A binder for this site on the blue light sensor protein of Acinetobacter populi faces a mixed chemical problem. Greasy methionine, leucine and valine side chains lie among charged groups, hydroxyls and stretches of backbone. Covering the greasy parts sheds water, but any polar group covered with them needs a new partner.

Target sequence: MKHRLLYVSKAQQAWQTLDPVLMDIISEAVAFNSENNITGVLYYGHGFFVQCLEGDKPVVEHLFYQKILKDPRHHHCEILYAEDIDTLLFDQWSMKFAPVNKNIKDFFEDYHLDEFNPYLLTENTTLPFIHVLAQEPHYEVDSRR

The starting design was a helical minibinder of 79 residues: MSESERERRERRKETRRKIRIMINILKELERQLYEIEEEKRENPEDEEKLAELEEEAREIAELTESNLEMLGELEDELQ

Each mutant carried one replacement and was compared with the working design, the best one up to that point. All structures and effects on binding were computed, and none was measured.

## Mutant 1: position 70

The replacement p.Met70Phe, in the binder's second helix, left predicted binding essentially unchanged. Methionine lay against the target's Leu18 and Met23, while phenylalanine touched only Met23. The ring offered no evident advantage, and methionine stayed.

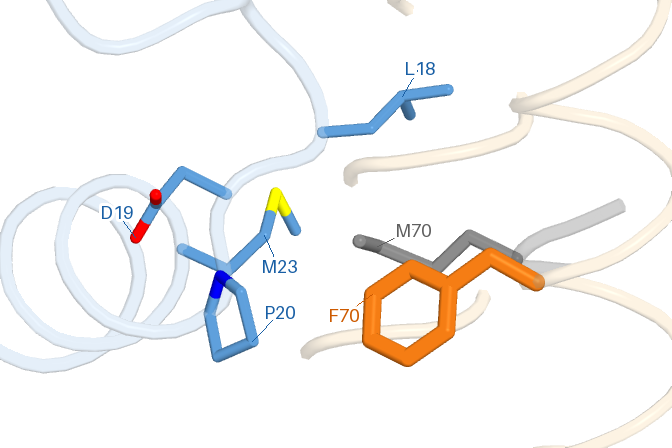
Binder p.Met70Phe, with the old side chain gray, the new one orange, and target Leu18, Asp19, Pro20 and Met23 blue. Here and below, any dashes link polar atoms that lie close in one sampled model; some don't hold up in repeat predictions, and the text doesn't count them.

## Mutant 2: position 28

With p.Glu28Gln, in the first helix, the mutant came out ahead in the prediction. Glutamate had only grazed target Lys96 and Tyr139. Glutamine hydrogen-bonded to the backbone of target Met95 and rested against Val100. Its amide can donate a hydrogen bond, which a carboxylate cannot, and this probably helped. Binder Leu29 and Leu63 also gained contacts with target Val100 and Pro99, respectively. Gln28 joined the working design.

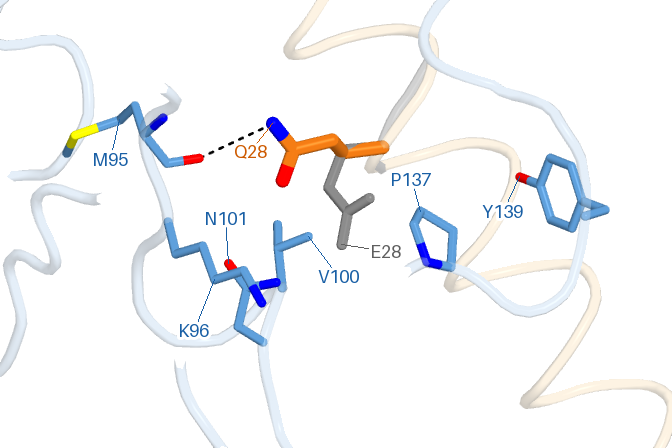
Binder p.Glu28Gln with target Met95, Lys96, Val100 and Tyr139.

## Mutant 3: position 18

Introducing p.Lys18Ile in the first helix caused a large predicted loss. Lysine had formed a salt bridge with target Asp24 and leaned on Ser27. The mutant could not be placed reliably on the target, plausibly because isoleucine left that aspartate without its partner. Lysine was kept.

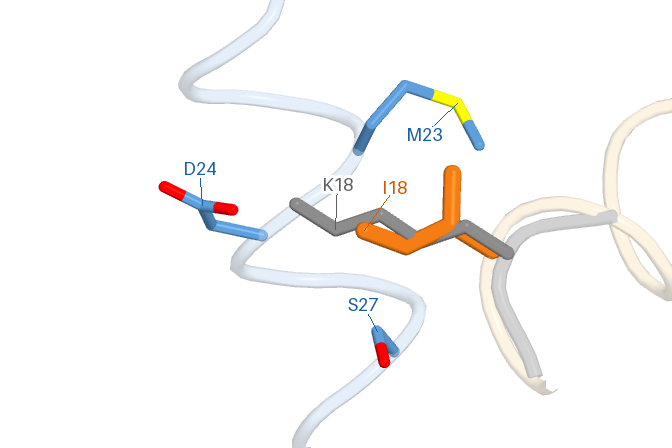
Binder p.Lys18Ile, overlaid on the earlier pose, with target Met23, Asp24 and Ser27.

## Mutant 4: position 14

Predicted binding improved with p.Glu14Asp, in the first helix. Both acids sat near the like charge of target Asp24, but aspartate made a hydrogen bond to Ser27 that glutamate lacked in the working design. Being one carbon shorter may have positioned its carboxylate better for that hydroxyl. Asp14 was carried forward.

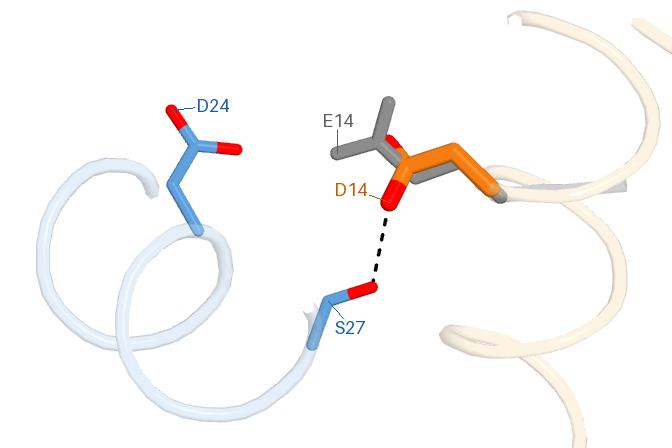
Binder p.Glu14Asp beside target Asp24 and Ser27.

## Mutant 5: position 21

The modelled interaction got weaker with p.Ile21Leu. From the middle of the first helix, isoleucine nestled against target Met23, Ile26, Ser27 and Val30, whereas leucine reached only the first two. As these side chains are isomers, the difference points to shape. Isoleucine remained.

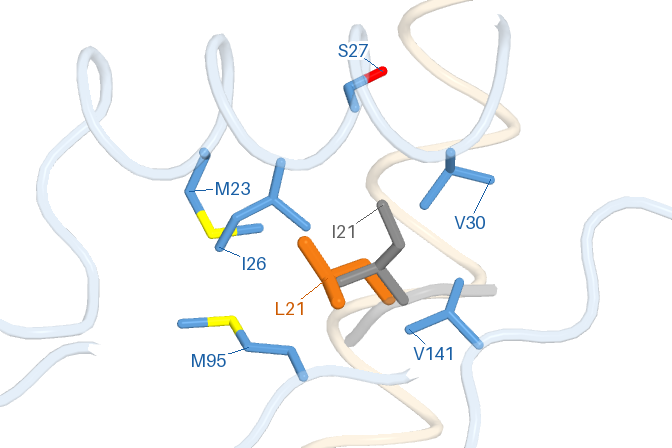
Binder p.Ile21Leu among target Met23, Ile26, Ser27 and Val30.

## Mutant 6: position 17

The p.Arg17Lys mutant came out far behind in the prediction and was dropped. This first-helix arginine had hydrogen-bonded to both the side chain and backbone of target Ser27 while lying along Val30 and Ala31. With lysine, no dependable complex emerged. The charge was preserved, so arginine's broad guanidinium group, with its several donors, seems to have mattered.

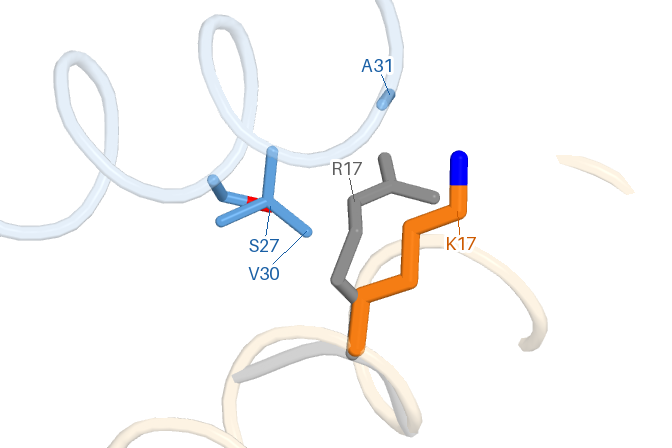
Binder p.Arg17Lys, overlaid on the earlier pose, with target Ser27, Val30 and Ala31.

## Mutant 7: position 14

Predicted binding was reduced by p.Asp14Thr. Threonine removed the like charge near target Asp24, but merely brushed Ser27. Losing that hydrogen bond apparently outweighed both the relief from repulsion and a new bond from binder Asn24 to the backbone of target Tyr139. Aspartate stayed.

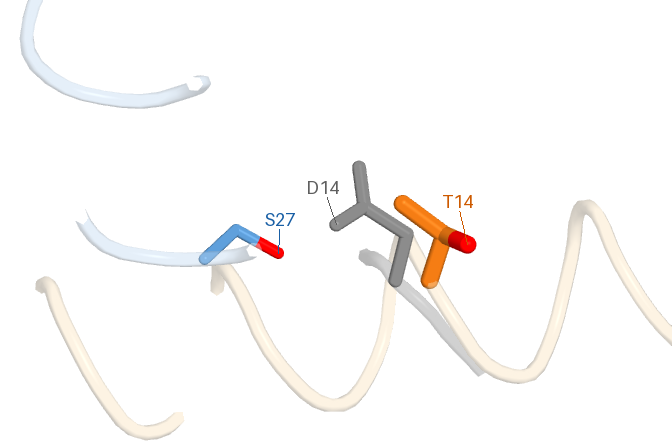
Binder p.Asp14Thr next to target Ser27.

## Mutant 8: position 39

The prediction was about level for p.Glu39Tyr, late in the first helix. Glutamate's salt bridge to target Lys102 disappeared, and tyrosine found no lasting contact. That bridge probably contributed little, as is common for ion pairs exposed to water. Tyrosine was not adopted.

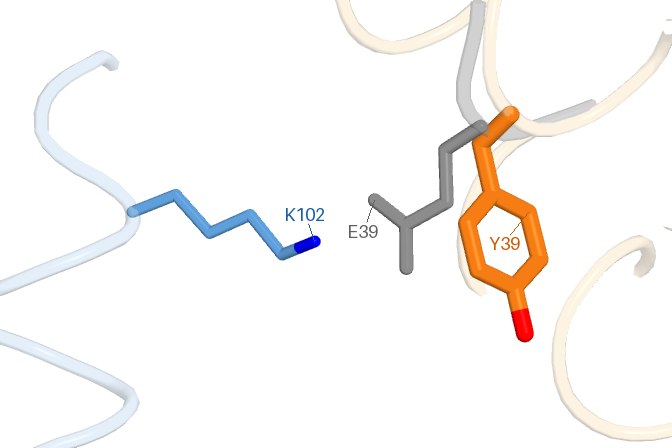
Binder p.Glu39Tyr with target Lys102.

## Mutant 9: position 31

Neither a predicted gain nor a loss followed p.Arg31Phe. The first-helix arginine touched target Pro137 and Tyr139, and phenylalanine kept only Tyr139. An aromatic ring seemed to serve about as well as arginine's long chain, so the working design stood.

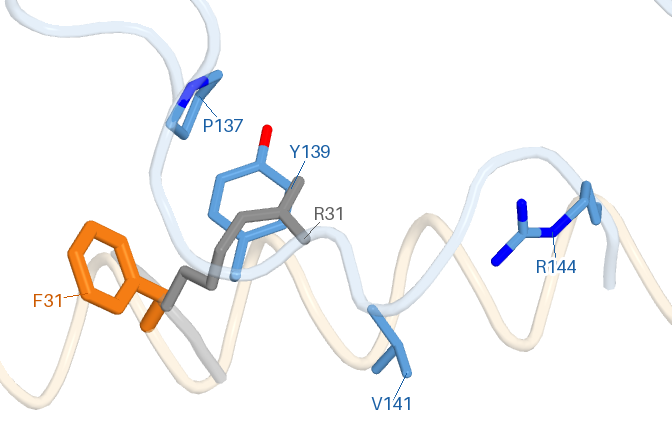
Binder p.Arg31Phe with target Pro137, Tyr139, Val141 and Arg144.

## Mutant 10: position 34

With p.Tyr34Phe, the binder was about as likely to bind, by the model. Removing the hydroxyl ended this first-helix residue's steady contact with target Tyr139, suggesting that the contact was dispensable. Tyrosine was retained.

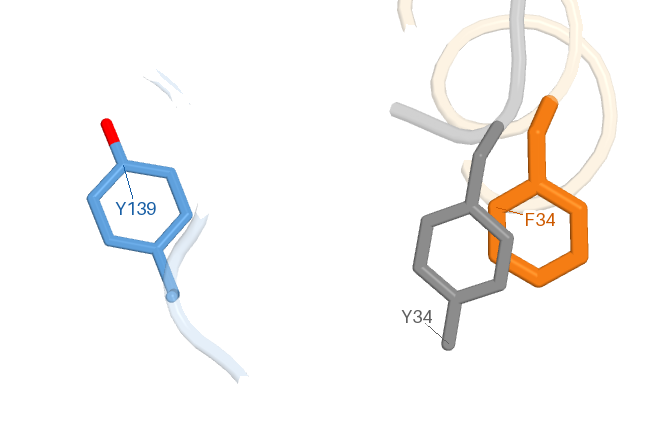
Binder p.Tyr34Phe alongside target Tyr139.

## Mutant 11: position 18

The replacement p.Lys18Leu sharply reduced predicted binding and was discarded. Lysine had lain across target Met23, Asp24 and Ser27, pairing its charge with Asp24. Leucine, like isoleucine earlier, left the binder's placement uncertain, strengthening the inference that the salt bridge mattered.

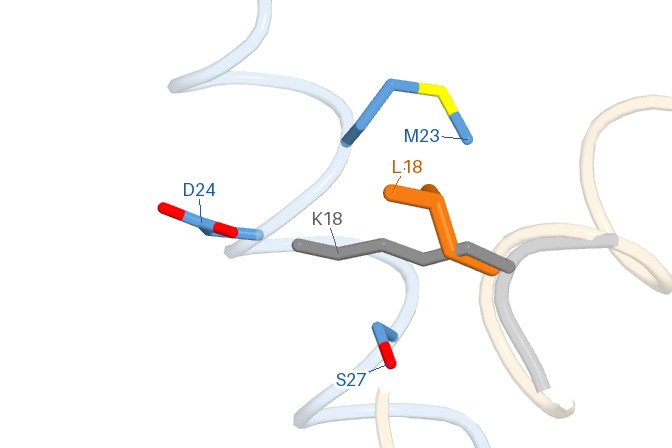
Binder p.Lys18Leu, overlaid on the earlier pose, with target Met23, Asp24 and Ser27.

## Mutant 12: position 21

A large predicted loss came with p.Ile21Thr. Of isoleucine's target neighbours, Met23, Ile26, Ser27 and Val30, threonine held only Ile26. Binder Gln28 also lost its bond to the target's Met95 backbone, although binder Met70 picked up target Pro20. A smaller, more polar side chain probably filled this greasy patch poorly. Isoleucine stayed.

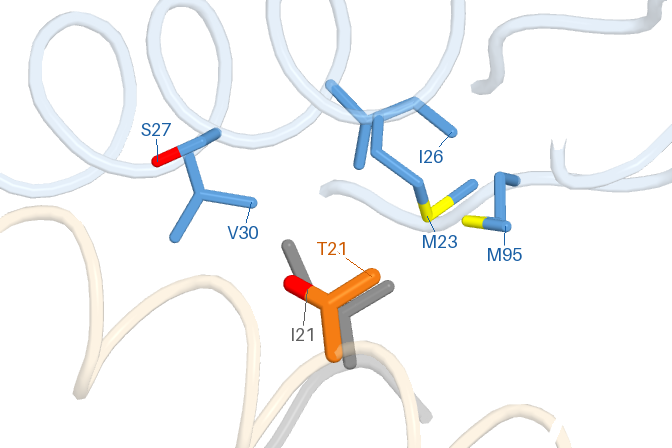
Binder p.Ile21Thr among target Met23, Ile26, Ser27, Val30 and Met95.

## Mutant 13: position 24

The modelled interaction held steady with p.Asn24Ile, in the first helix. Asparagine had skimmed target Met95, while isoleucine settled against Tyr139. Binder Met70 gained target Pro20, but binder Ile21 and Arg31 lost target Val30 and Tyr139, respectively. These shifts may have cancelled out, and asparagine remained.

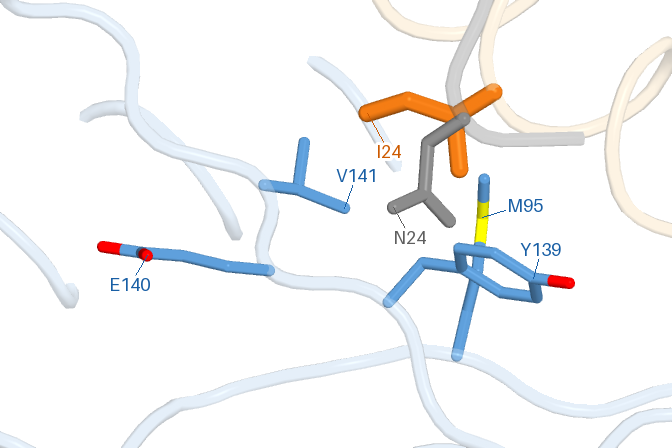
Binder p.Asn24Ile with target Met95, Tyr139, Glu140 and Val141.

## Mutant 14: position 56

In the second helix, p.Glu56Leu made no real difference to predicted binding. A salt bridge to target Lys105 gave way to nonpolar contact with Val100, and binder Glu52 took over the lysine, perhaps compensating. Binder Glu39 also gained packing against target Lys102, while binder Leu63 lost target Pro99. Leucine was not kept.

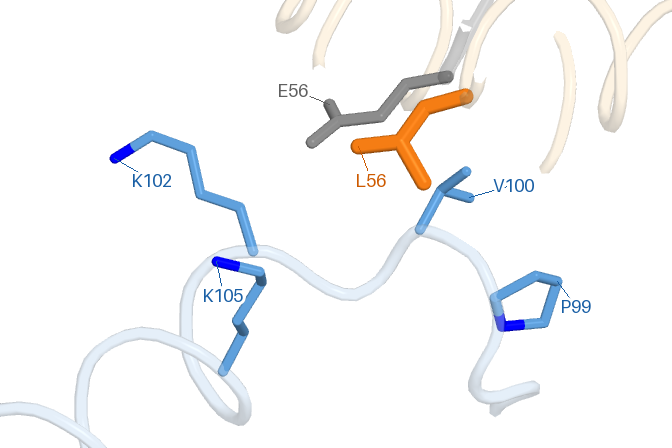
Binder p.Glu56Leu with target Pro99, Val100, Lys102 and Lys105.

## Mutant 15: position 17

After p.Arg17Glu, the design was far less likely to bind, by the model. No trustworthy arrangement replaced the one in which arginine engaged target Ser27, Val30 and Ala31. Glutamate reverses the charge, but since lysine also fared badly, the missing guanidinium is the likelier common cause. Arginine remained.

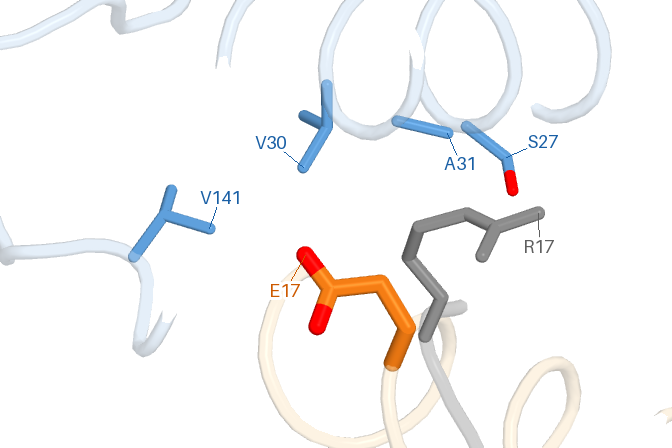
Binder p.Arg17Glu with target Ser27, Val30, Ala31 and Val141.

## Mutant 16: position 29

The first-helix replacement p.Leu29Arg brought a predicted gain and entered the working design. Leucine had made only glancing contact with target Val100, and arginine did no more with Phe97, Ala98 and Pro99. Binder Asn24 gained a hydrogen bond to the target's Tyr139 backbone, while binder Arg31 and Gln32 stopped resting on target Tyr139 and Val100, respectively. The contacts do not clearly explain the improvement.

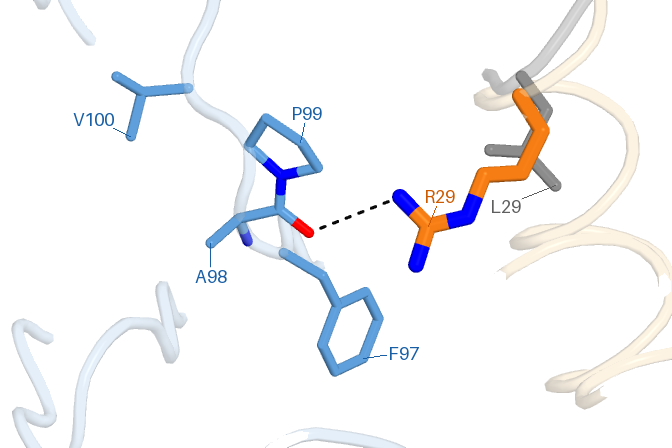
Binder p.Leu29Arg beside target Phe97, Ala98, Pro99 and Val100.

## Mutant 17: position 31

Predicted binding was effectively unchanged by p.Arg31His. Histidine met target Pro137 as arginine had, and binder Asn24 added contact with target Val141. Together with the phenylalanine result, this suggested a tolerant position. Arginine was left in place.

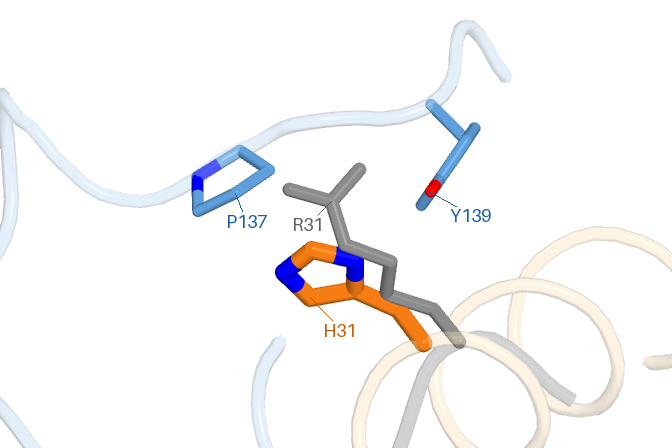
Binder p.Arg31His with target Pro137 and Tyr139.

## Mutant 18: position 70

Repeated in the updated working design, p.Met70Phe again came out about even in the prediction. Phenylalanine kept target Met23 and gave up Leu18, just as before, so the intervening replacements seemed not to have altered this spot. Methionine stayed.

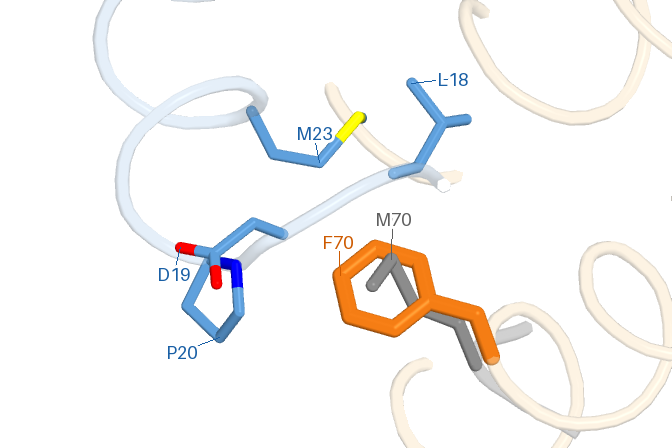
Binder p.Met70Phe with target Leu18, Asp19, Pro20 and Met23.

## What the predictions favor

The best design overall was mutant 16, carrying p.Glu14Asp + p.Glu28Gln + p.Leu29Arg. It came out far ahead of the start in the prediction.

Final sequence: MSESERERRERRKDTRRKIRIMINILKQRERQLYEIEEEKRENPEDEEKLAELEEEAREIAELTESNLEMLGELEDELQ

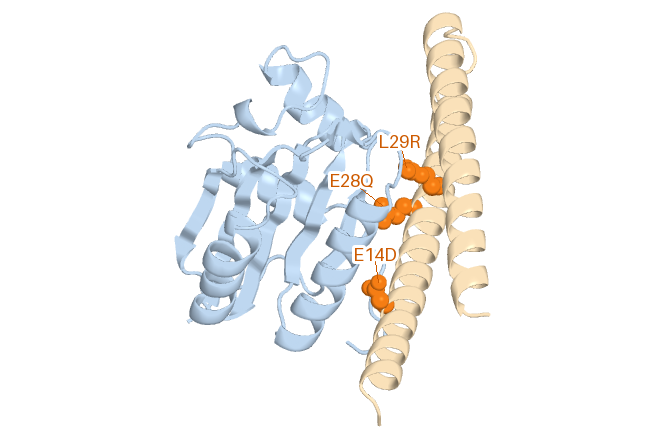
The final complex, with the target pale blue, the binder pale orange, and the replaced side chains as orange spheres.

The predictions favor a helix anchored by three binder residues: arginine at 17 to hydrogen-bond with target Ser27, lysine at 18 to pair with target Asp24, and isoleucine at 21 to fit against target Met23, Ile26 and Val30. Binder Met22 and Ile25 extended the nonpolar contact toward target Leu18, though neither was varied.

Around this core, the model prefers aspartate at binder position 14, reaching target Ser27, and glutamine at 28, bonding to the target's Met95 backbone. It also prefers arginine to leucine at 29, for unclear reasons. Binder positions 24, 31, 34, 39, 56 and 70 tolerated the replacements tried without predicted benefit.

The changes to avoid, by these predictions, are branched hydrocarbons at binder position 18, lysine or glutamate at 17, leucine or threonine at 21, and threonine at 14. At the core, matching charge or size alone was not enough, and the predictions favor side chains with the particular shape and hydrogen-bonding groups that this surface accepts.